# Editing a nanobody against a Holliday junction resolvase

The nanobody covers one face of a helix and the neighbouring C-terminal strand of a Holliday junction resolvase from an uncultured archaeon. The helix mixes charged and hydrophobic side chains, while the strand offers an aromatic ring, a glutamate and exposed backbone. Every structure and outcome here is predicted by a model, and none comes from an experiment.

Target sequence: MNKIDIQRKRNDIRRLFKHSSGIHVNCIRINTGNTEEHERAKFDLCWRLQKLGHHFITEAEFEKGGRADLVNLDLGKCYEIVKSEGKKSIQLKQTKYPLPIEVFEI

Starting nanobody: QVQLQESGGGLVQAGGSLRLSCAKSGRTDGIFAMGWFRQAPGKEREFVAAIWLISGYTNYADSVKGRFTILRDKGMNTAYLQMNSLEPEDTAVYYCAASEYVSFREKYFAFWGQGTQVTVSS

Residues are numbered sequentially along each chain, not by an antibody scheme. Each mutant is made from, and compared with, the incumbent, meaning the best design so far.

## 1. W52N+Y101R+V102P

In the starting nanobody, W52 of CDR2 rests against target E37, R40, A41 and I106. In CDR3, Y101 touches target F104, and V102 meets target A41, D44 and L45. The mutant is predicted to bind far worse and cannot be placed reliably on the target. Losing two aromatic side chains may remove too much packing, though no edit can be blamed individually.

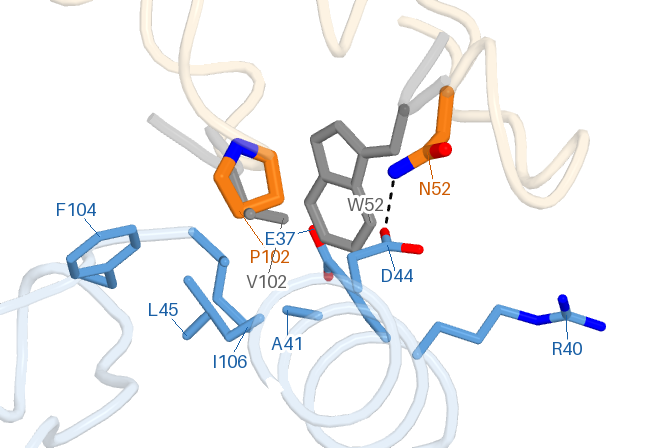
V102P and W52N near target E37, R40, A41 and L45, with old side chains gray, new ones orange and target residues blue. Dashes in these pictures mark polar contacts in a single prediction; the text goes by what most predictions agree on, which may be fewer bonds.

## 2. I54V+S55G+V102P

In CDR2, I54 lies against target F43, D44 and W47, while S55 hydrogen-bonds to target R40 and D44. Binder V102 sits on the same helix. Together the edits are expected to hurt badly, and no dependable complex emerges. Trimming two adjacent side chains could loosen CDR2, but the proline's share is unknown.

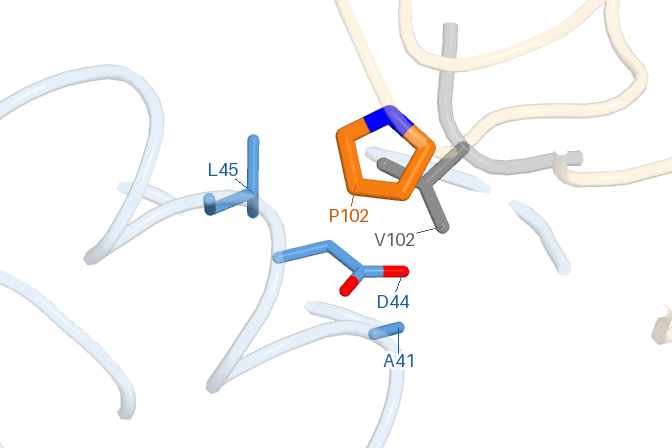
V102P beside target A41, D44 and L45.

## 3. W52F

This edit puts a smaller aromatic ring where binder W52 spans target E37, R40, A41 and I106. Predicted binding is greatly reduced, with no trustworthy pose. In the starting sequence, phenylalanine may fill this space too poorly to replace tryptophan.

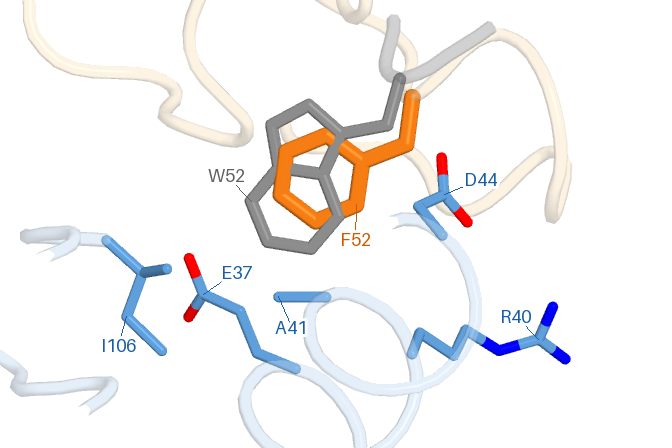
W52F among target E37, R40, A41, D44 and I106.

## 4. F32L

F32, in CDR1, touches target D44, L45 and R48. With leucine here, the nanobody is predicted to bind better, and the mutant becomes the incumbent. L32 keeps only the contact with target R48, which gains a hydrogen bond from the backbone of binder E100. The smaller side chain may let that arginine settle against CDR3.

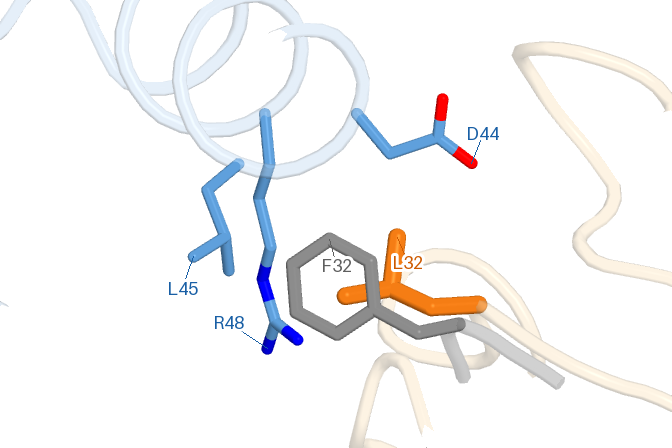
F32L next to target D44, L45 and R48.

## 5. S55G

Binder S55 leans on target R40, bonds through its backbone to R40 and D44, and also offers D44 its hydroxyl. Removing the side chain is expected to hurt severely, and the binding position becomes uncertain. The likely costs are the lost hydroxyl bond and a more flexible CDR2.

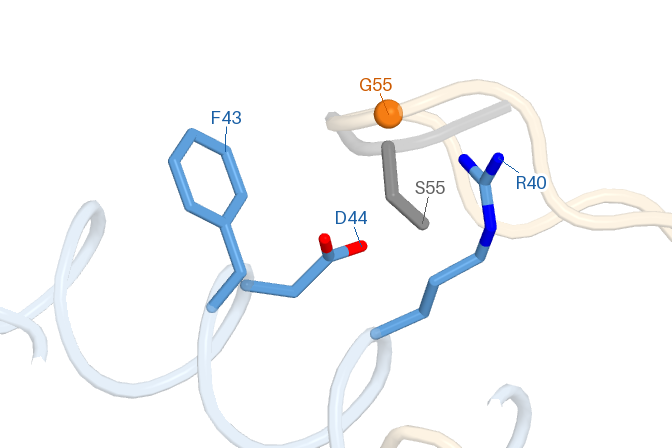
S55G laid onto the incumbent's pose, with target R40, F43 and D44.

## 6. S55W+V102W

Tryptophan replaces both binder S55, which bonds to target R40 and D44, and binder V102, which touches target A41, D44 and L45. The mutant is predicted to bind much more weakly and finds no convincing placement. One or both sites probably lack room for so large a ring.

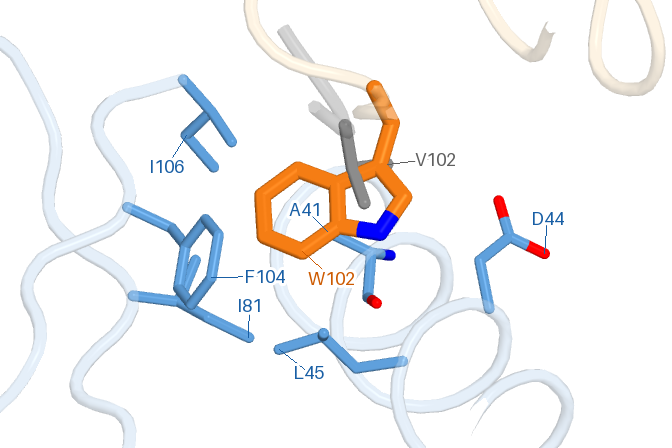
V102W with target A41, D44, L45, I81, F104 and I106.

## 7. E100A+Y101D

In CDR3, the backbone of E100 bonds to target R48, and Y101 rests on target F104. Predicted binding is sharply reduced, leaving no reliable contacts to inspect. Aspartate is plausibly a poor partner for a phenyl ring, and the alanine may also matter by removing a negative charge near the arginine.

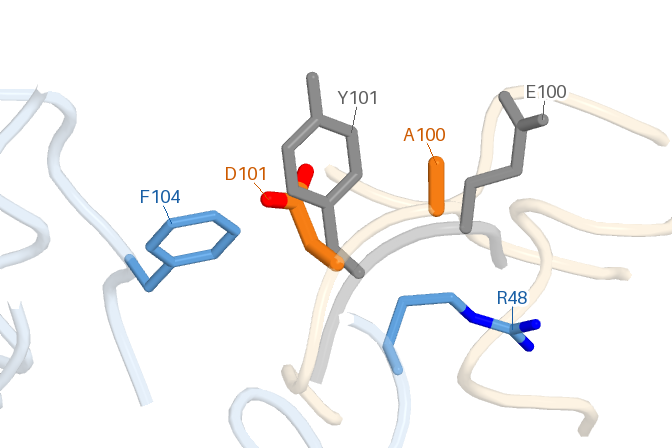
E100A and Y101D near target R48 and F104.

## 8. G30S+Y57K+S103D

The backbone of G30 in CDR1 bonds to target R48, Y57 in CDR2 covers target E36, E37 and R40, and S103 in CDR3 bonds to the backbone of target E105. This combination is predicted to bind far worse, without a settled pose. Loss of the tyrosine's flat surface or a new acid near target E105 could each contribute.

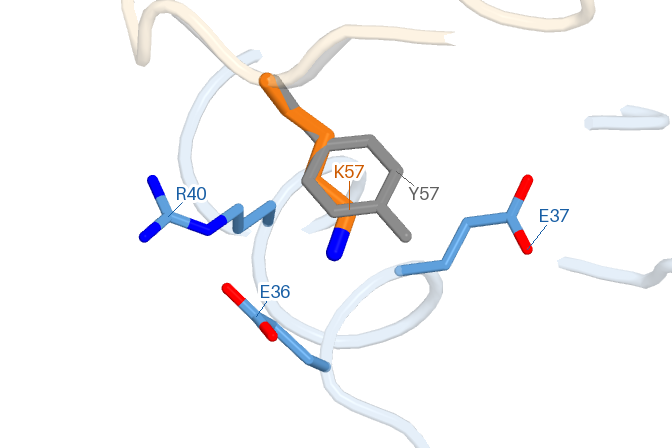
Y57K overlaid on the incumbent's pose beside target E36, E37 and R40.

## 9. L32I+I54P+E100L

Binder L32 and E100 both contact target R48. Binder I54 nestles against target F43, D44 and W47 and makes a backbone hydrogen bond to D44. The edits are expected to hurt greatly, and the complex is too uncertain to interpret. Proline has no backbone NH to donate, which makes I54P a reasonable but unproven suspect.

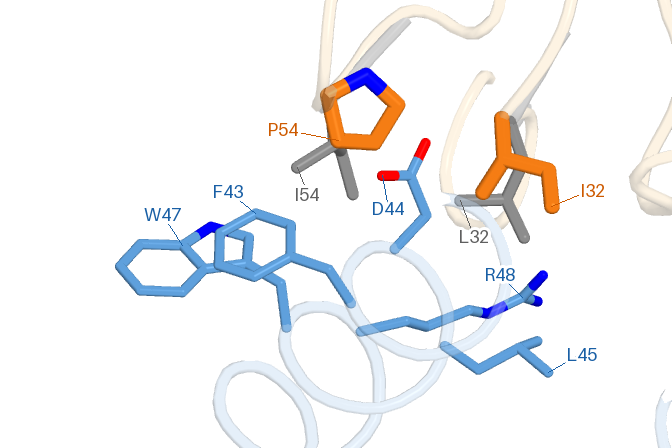
I54P and L32I placed on the incumbent's pose, with target F43, D44, L45, W47 and R48.

## 10. S55N+R105A

Binder S55 bonds to target R40 and D44. In CDR3, R105 forms a salt bridge with target E105 and bonds to the backbone of target K83 and I106. The pair is predicted to bind far more weakly, with no reliable arrangement. Alanine cannot make the arginine's polar links, and asparagine may fit the serine's site poorly.

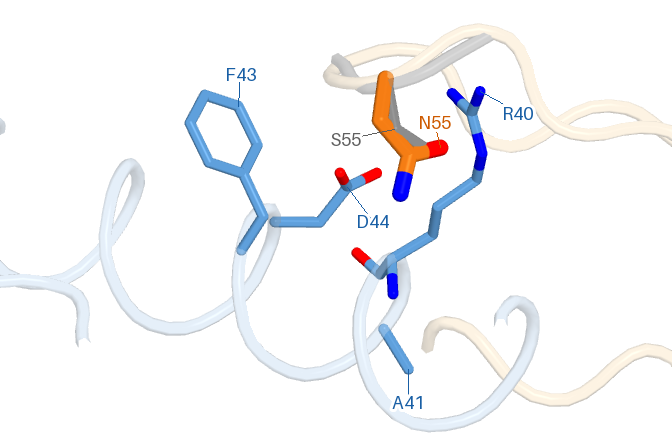
S55N superposed on the incumbent's pose near target R40, A41, F43 and D44.

## 11. S103Y

Binder S103 hydrogen-bonds to the backbone of target E105. With tyrosine in its place, predicted binding is heavily reduced and no credible pose remains. Tyrosine keeps a hydroxyl, but probably holds it too far out to make the same bond.

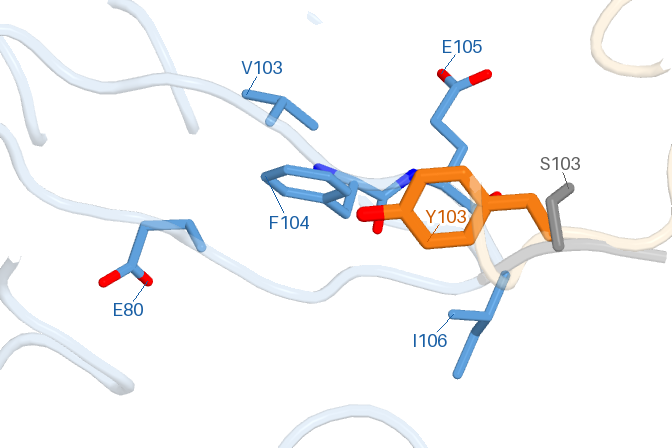
S103Y laid onto the incumbent's pose beside target E80 and V103 through I106.

## 12. L53F+E100D

L53, in CDR2, only grazes target D44, while the backbone of binder E100 bonds to target R48. The mutant is predicted to bind worse. Binder F53 remains at the fringe of target D44, and D100 holds no consistent contact with the target. The lost bond to R48 may explain the decline, although either edit could have shifted the loop.

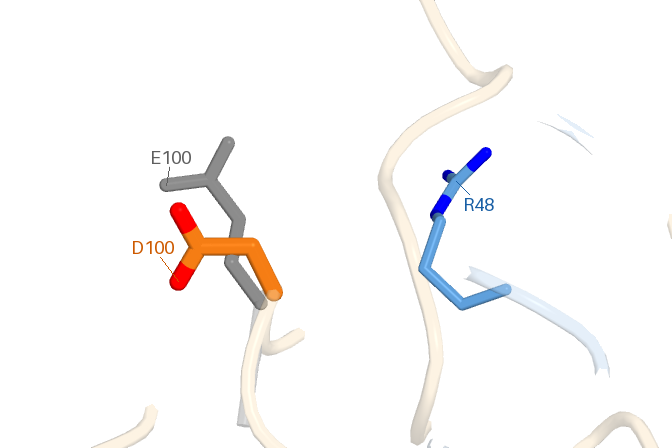
E100D with target R48.

## 13. G30D+S103Y+Y108H

Binder G30 bonds through its backbone to target R48. In CDR3, S103 and Y108 both hydrogen-bond to target E105, and the tyrosine also lies against it. These edits are expected to hurt a great deal, and the nanobody's placement is unclear. S103Y could be sufficient cause, given mutant 11, so little is learned about the other two.

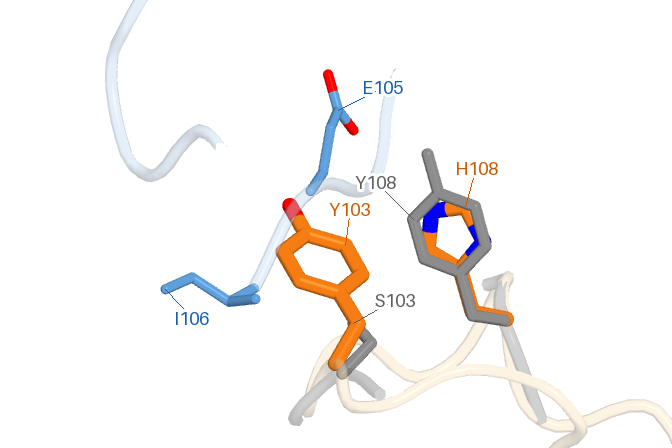
S103Y and Y108H overlaid on the incumbent's pose near target E105 and I106.

## 14. S103H

Histidine replaces binder S103 at its bond to the backbone of target E105. The nanobody is predicted to bind much worse and has no well-defined pose. Taken with the tyrosine result, this suggests that a ring does not fit so close to the target strand.

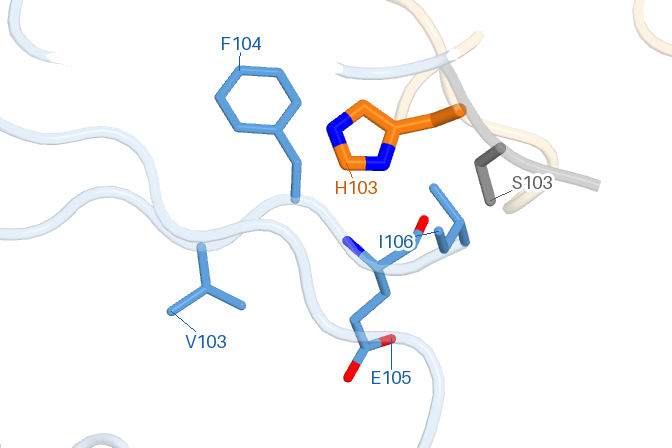
S103H alongside target V103, F104, E105 and I106.

## 15. W52F+V102P

Binder W52 contacts target E37, R40, A41 and I106, and binder V102 contacts target A41, D44 and L45. Predicted binding is improved, so both edits join F32L in the incumbent.

F52 keeps the helix contacts but loses target I106, while P102 trades target D44 for target F104. Binder Y101 gains a hydrogen bond to target E102, binder S103 reaches target F104, and the binder's own F104 meets target E37. Binder Y108 loses its hydrogen bond to target E105.

W52F alone is strongly unfavorable in mutant 3, as are the combinations containing V102P in mutants 1 and 2. Both positions touch target A41, so a smaller ring and a reshaped CDR3 may accommodate each other. Those earlier mutants also lack F32L, which could matter too.

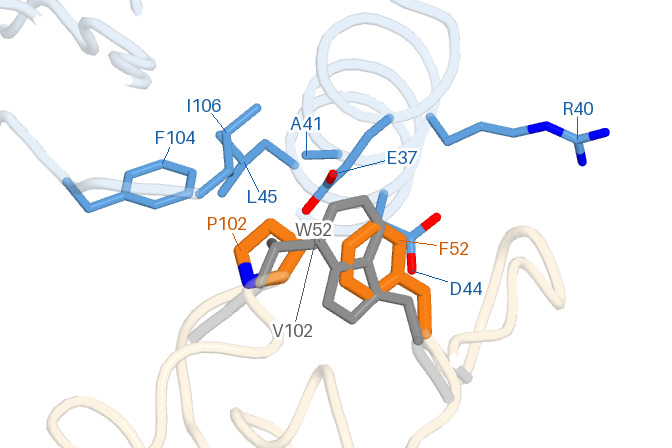
W52F and V102P with target E37, R40, A41, D44, L45, F104 and I106.

## 16. A33T+S99A+Y101Q

Neither A33 in CDR1 nor S99 in CDR3 touches the target consistently. Binder Y101 lies against target E102 and F104 and hydrogen-bonds to the former. The edits are expected to help, and all three pass into the incumbent.

Q101 touches only target F104, and T33 and A99 still make no lasting contact. Binder S55 adds a hydrogen bond to the backbone of target R40, and binder Y108 regains its bond to target E105. Binder F52 loses target E37, while P102 and S103 lose target F104. A small adjustment of the loops may favor these hydrogen bonds, but no single edit can be credited.

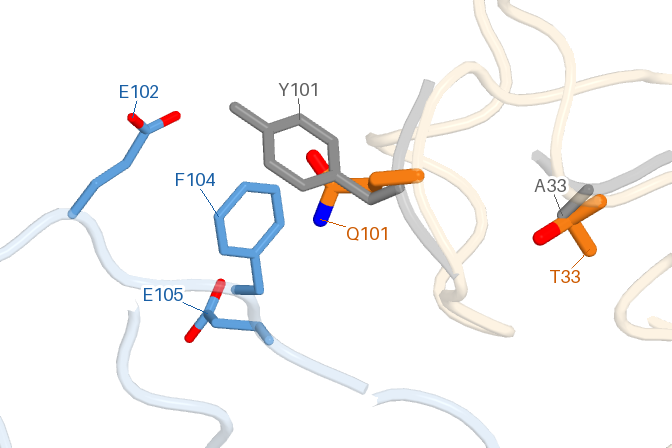
Y101Q and A33T, shown with target E102, F104 and E105.

## 17. F52D

Binder F52 rests on target R40 and A41. With aspartate, the nanobody is predicted to bind far more weakly and cannot be positioned with confidence. Although an acid could pair with the arginine, this site seems to need a ring covering the nonpolar parts of both residues.

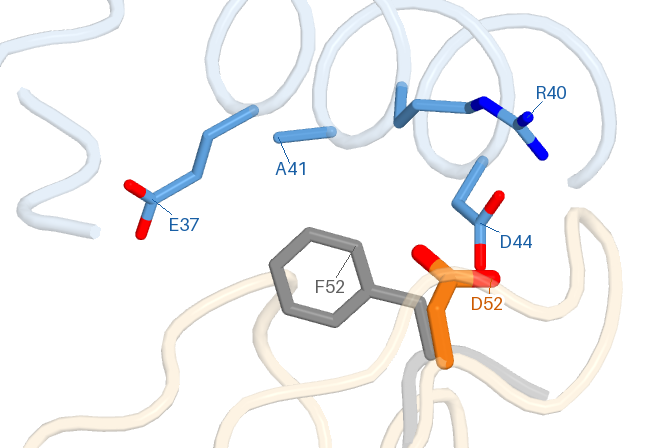
F52D placed on the incumbent's pose near target E37, R40, A41 and D44.

## 18. P102D

Binder P102 sits against target A41 and L45. Predicted binding is drastically reduced by the edit, and no dependable pose results. Aspartate would probably bury a charge on this hydrophobic patch, close to the like charge of target D44.

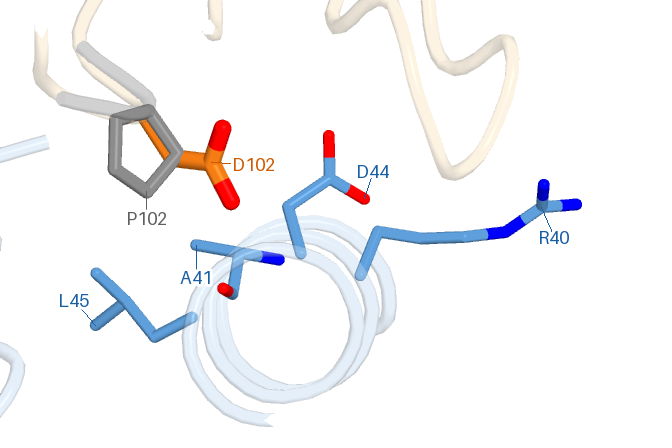
P102D beside target R40, A41, D44 and L45.

## The best design

Mutant 16 is the best overall. It carries F32L+A33T+W52F+S99A+Y101Q+V102P and is predicted to bind far more tightly than the starting nanobody, with a confidently modelled interface.

Final sequence: QVQLQESGGGLVQAGGSLRLSCAKSGRTDGILTMGWFRQAPGKEREFVAAIFLISGYTNYADSVKGRFTILRDKGMNTAYLQMNSLEPEDTAVYYCAAAEQPSFREKYFAFWGQGTQVTVSS

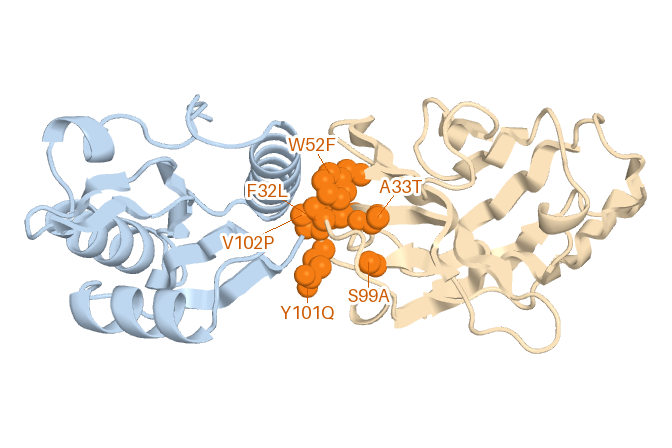
The whole final complex, with the target pale blue, the binder pale orange and side chains that differ from the start as orange spheres.

## What this target wants from a binder

On the target helix, the predictions favor nonpolar packing around a small hydrogen-bonding residue. Binder F52 and Y57 lay rings against target R40, binder I54 covers target F43 and W47, and binder P102 covers target A41 and L45. Among them, binder S55 bonds to target R40 and D44. Phenylalanine at binder position 52 is favored only in designs that also have P102 and L32, so these are best kept together. At target R48, the predictions prefer leucine to phenylalanine at binder position 32, accompanied by a backbone bond from binder E100.

On the target strand, the favored design is mostly polar. Binder S103 bonds to the backbone of target E105, binder R105 and K107 supply positive charges to that glutamate, and binder Y108 adds a hydrogen bond. Binder position 101 need not be aromatic, since glutamine also packs against target F104.

The predictions argue against aspartate at binder positions 52 and 102, glycine at 55 and bulky rings at 103. Replacing binder I54, Y57, E100, R105 or Y108 also looks risky, though each is changed only alongside other edits.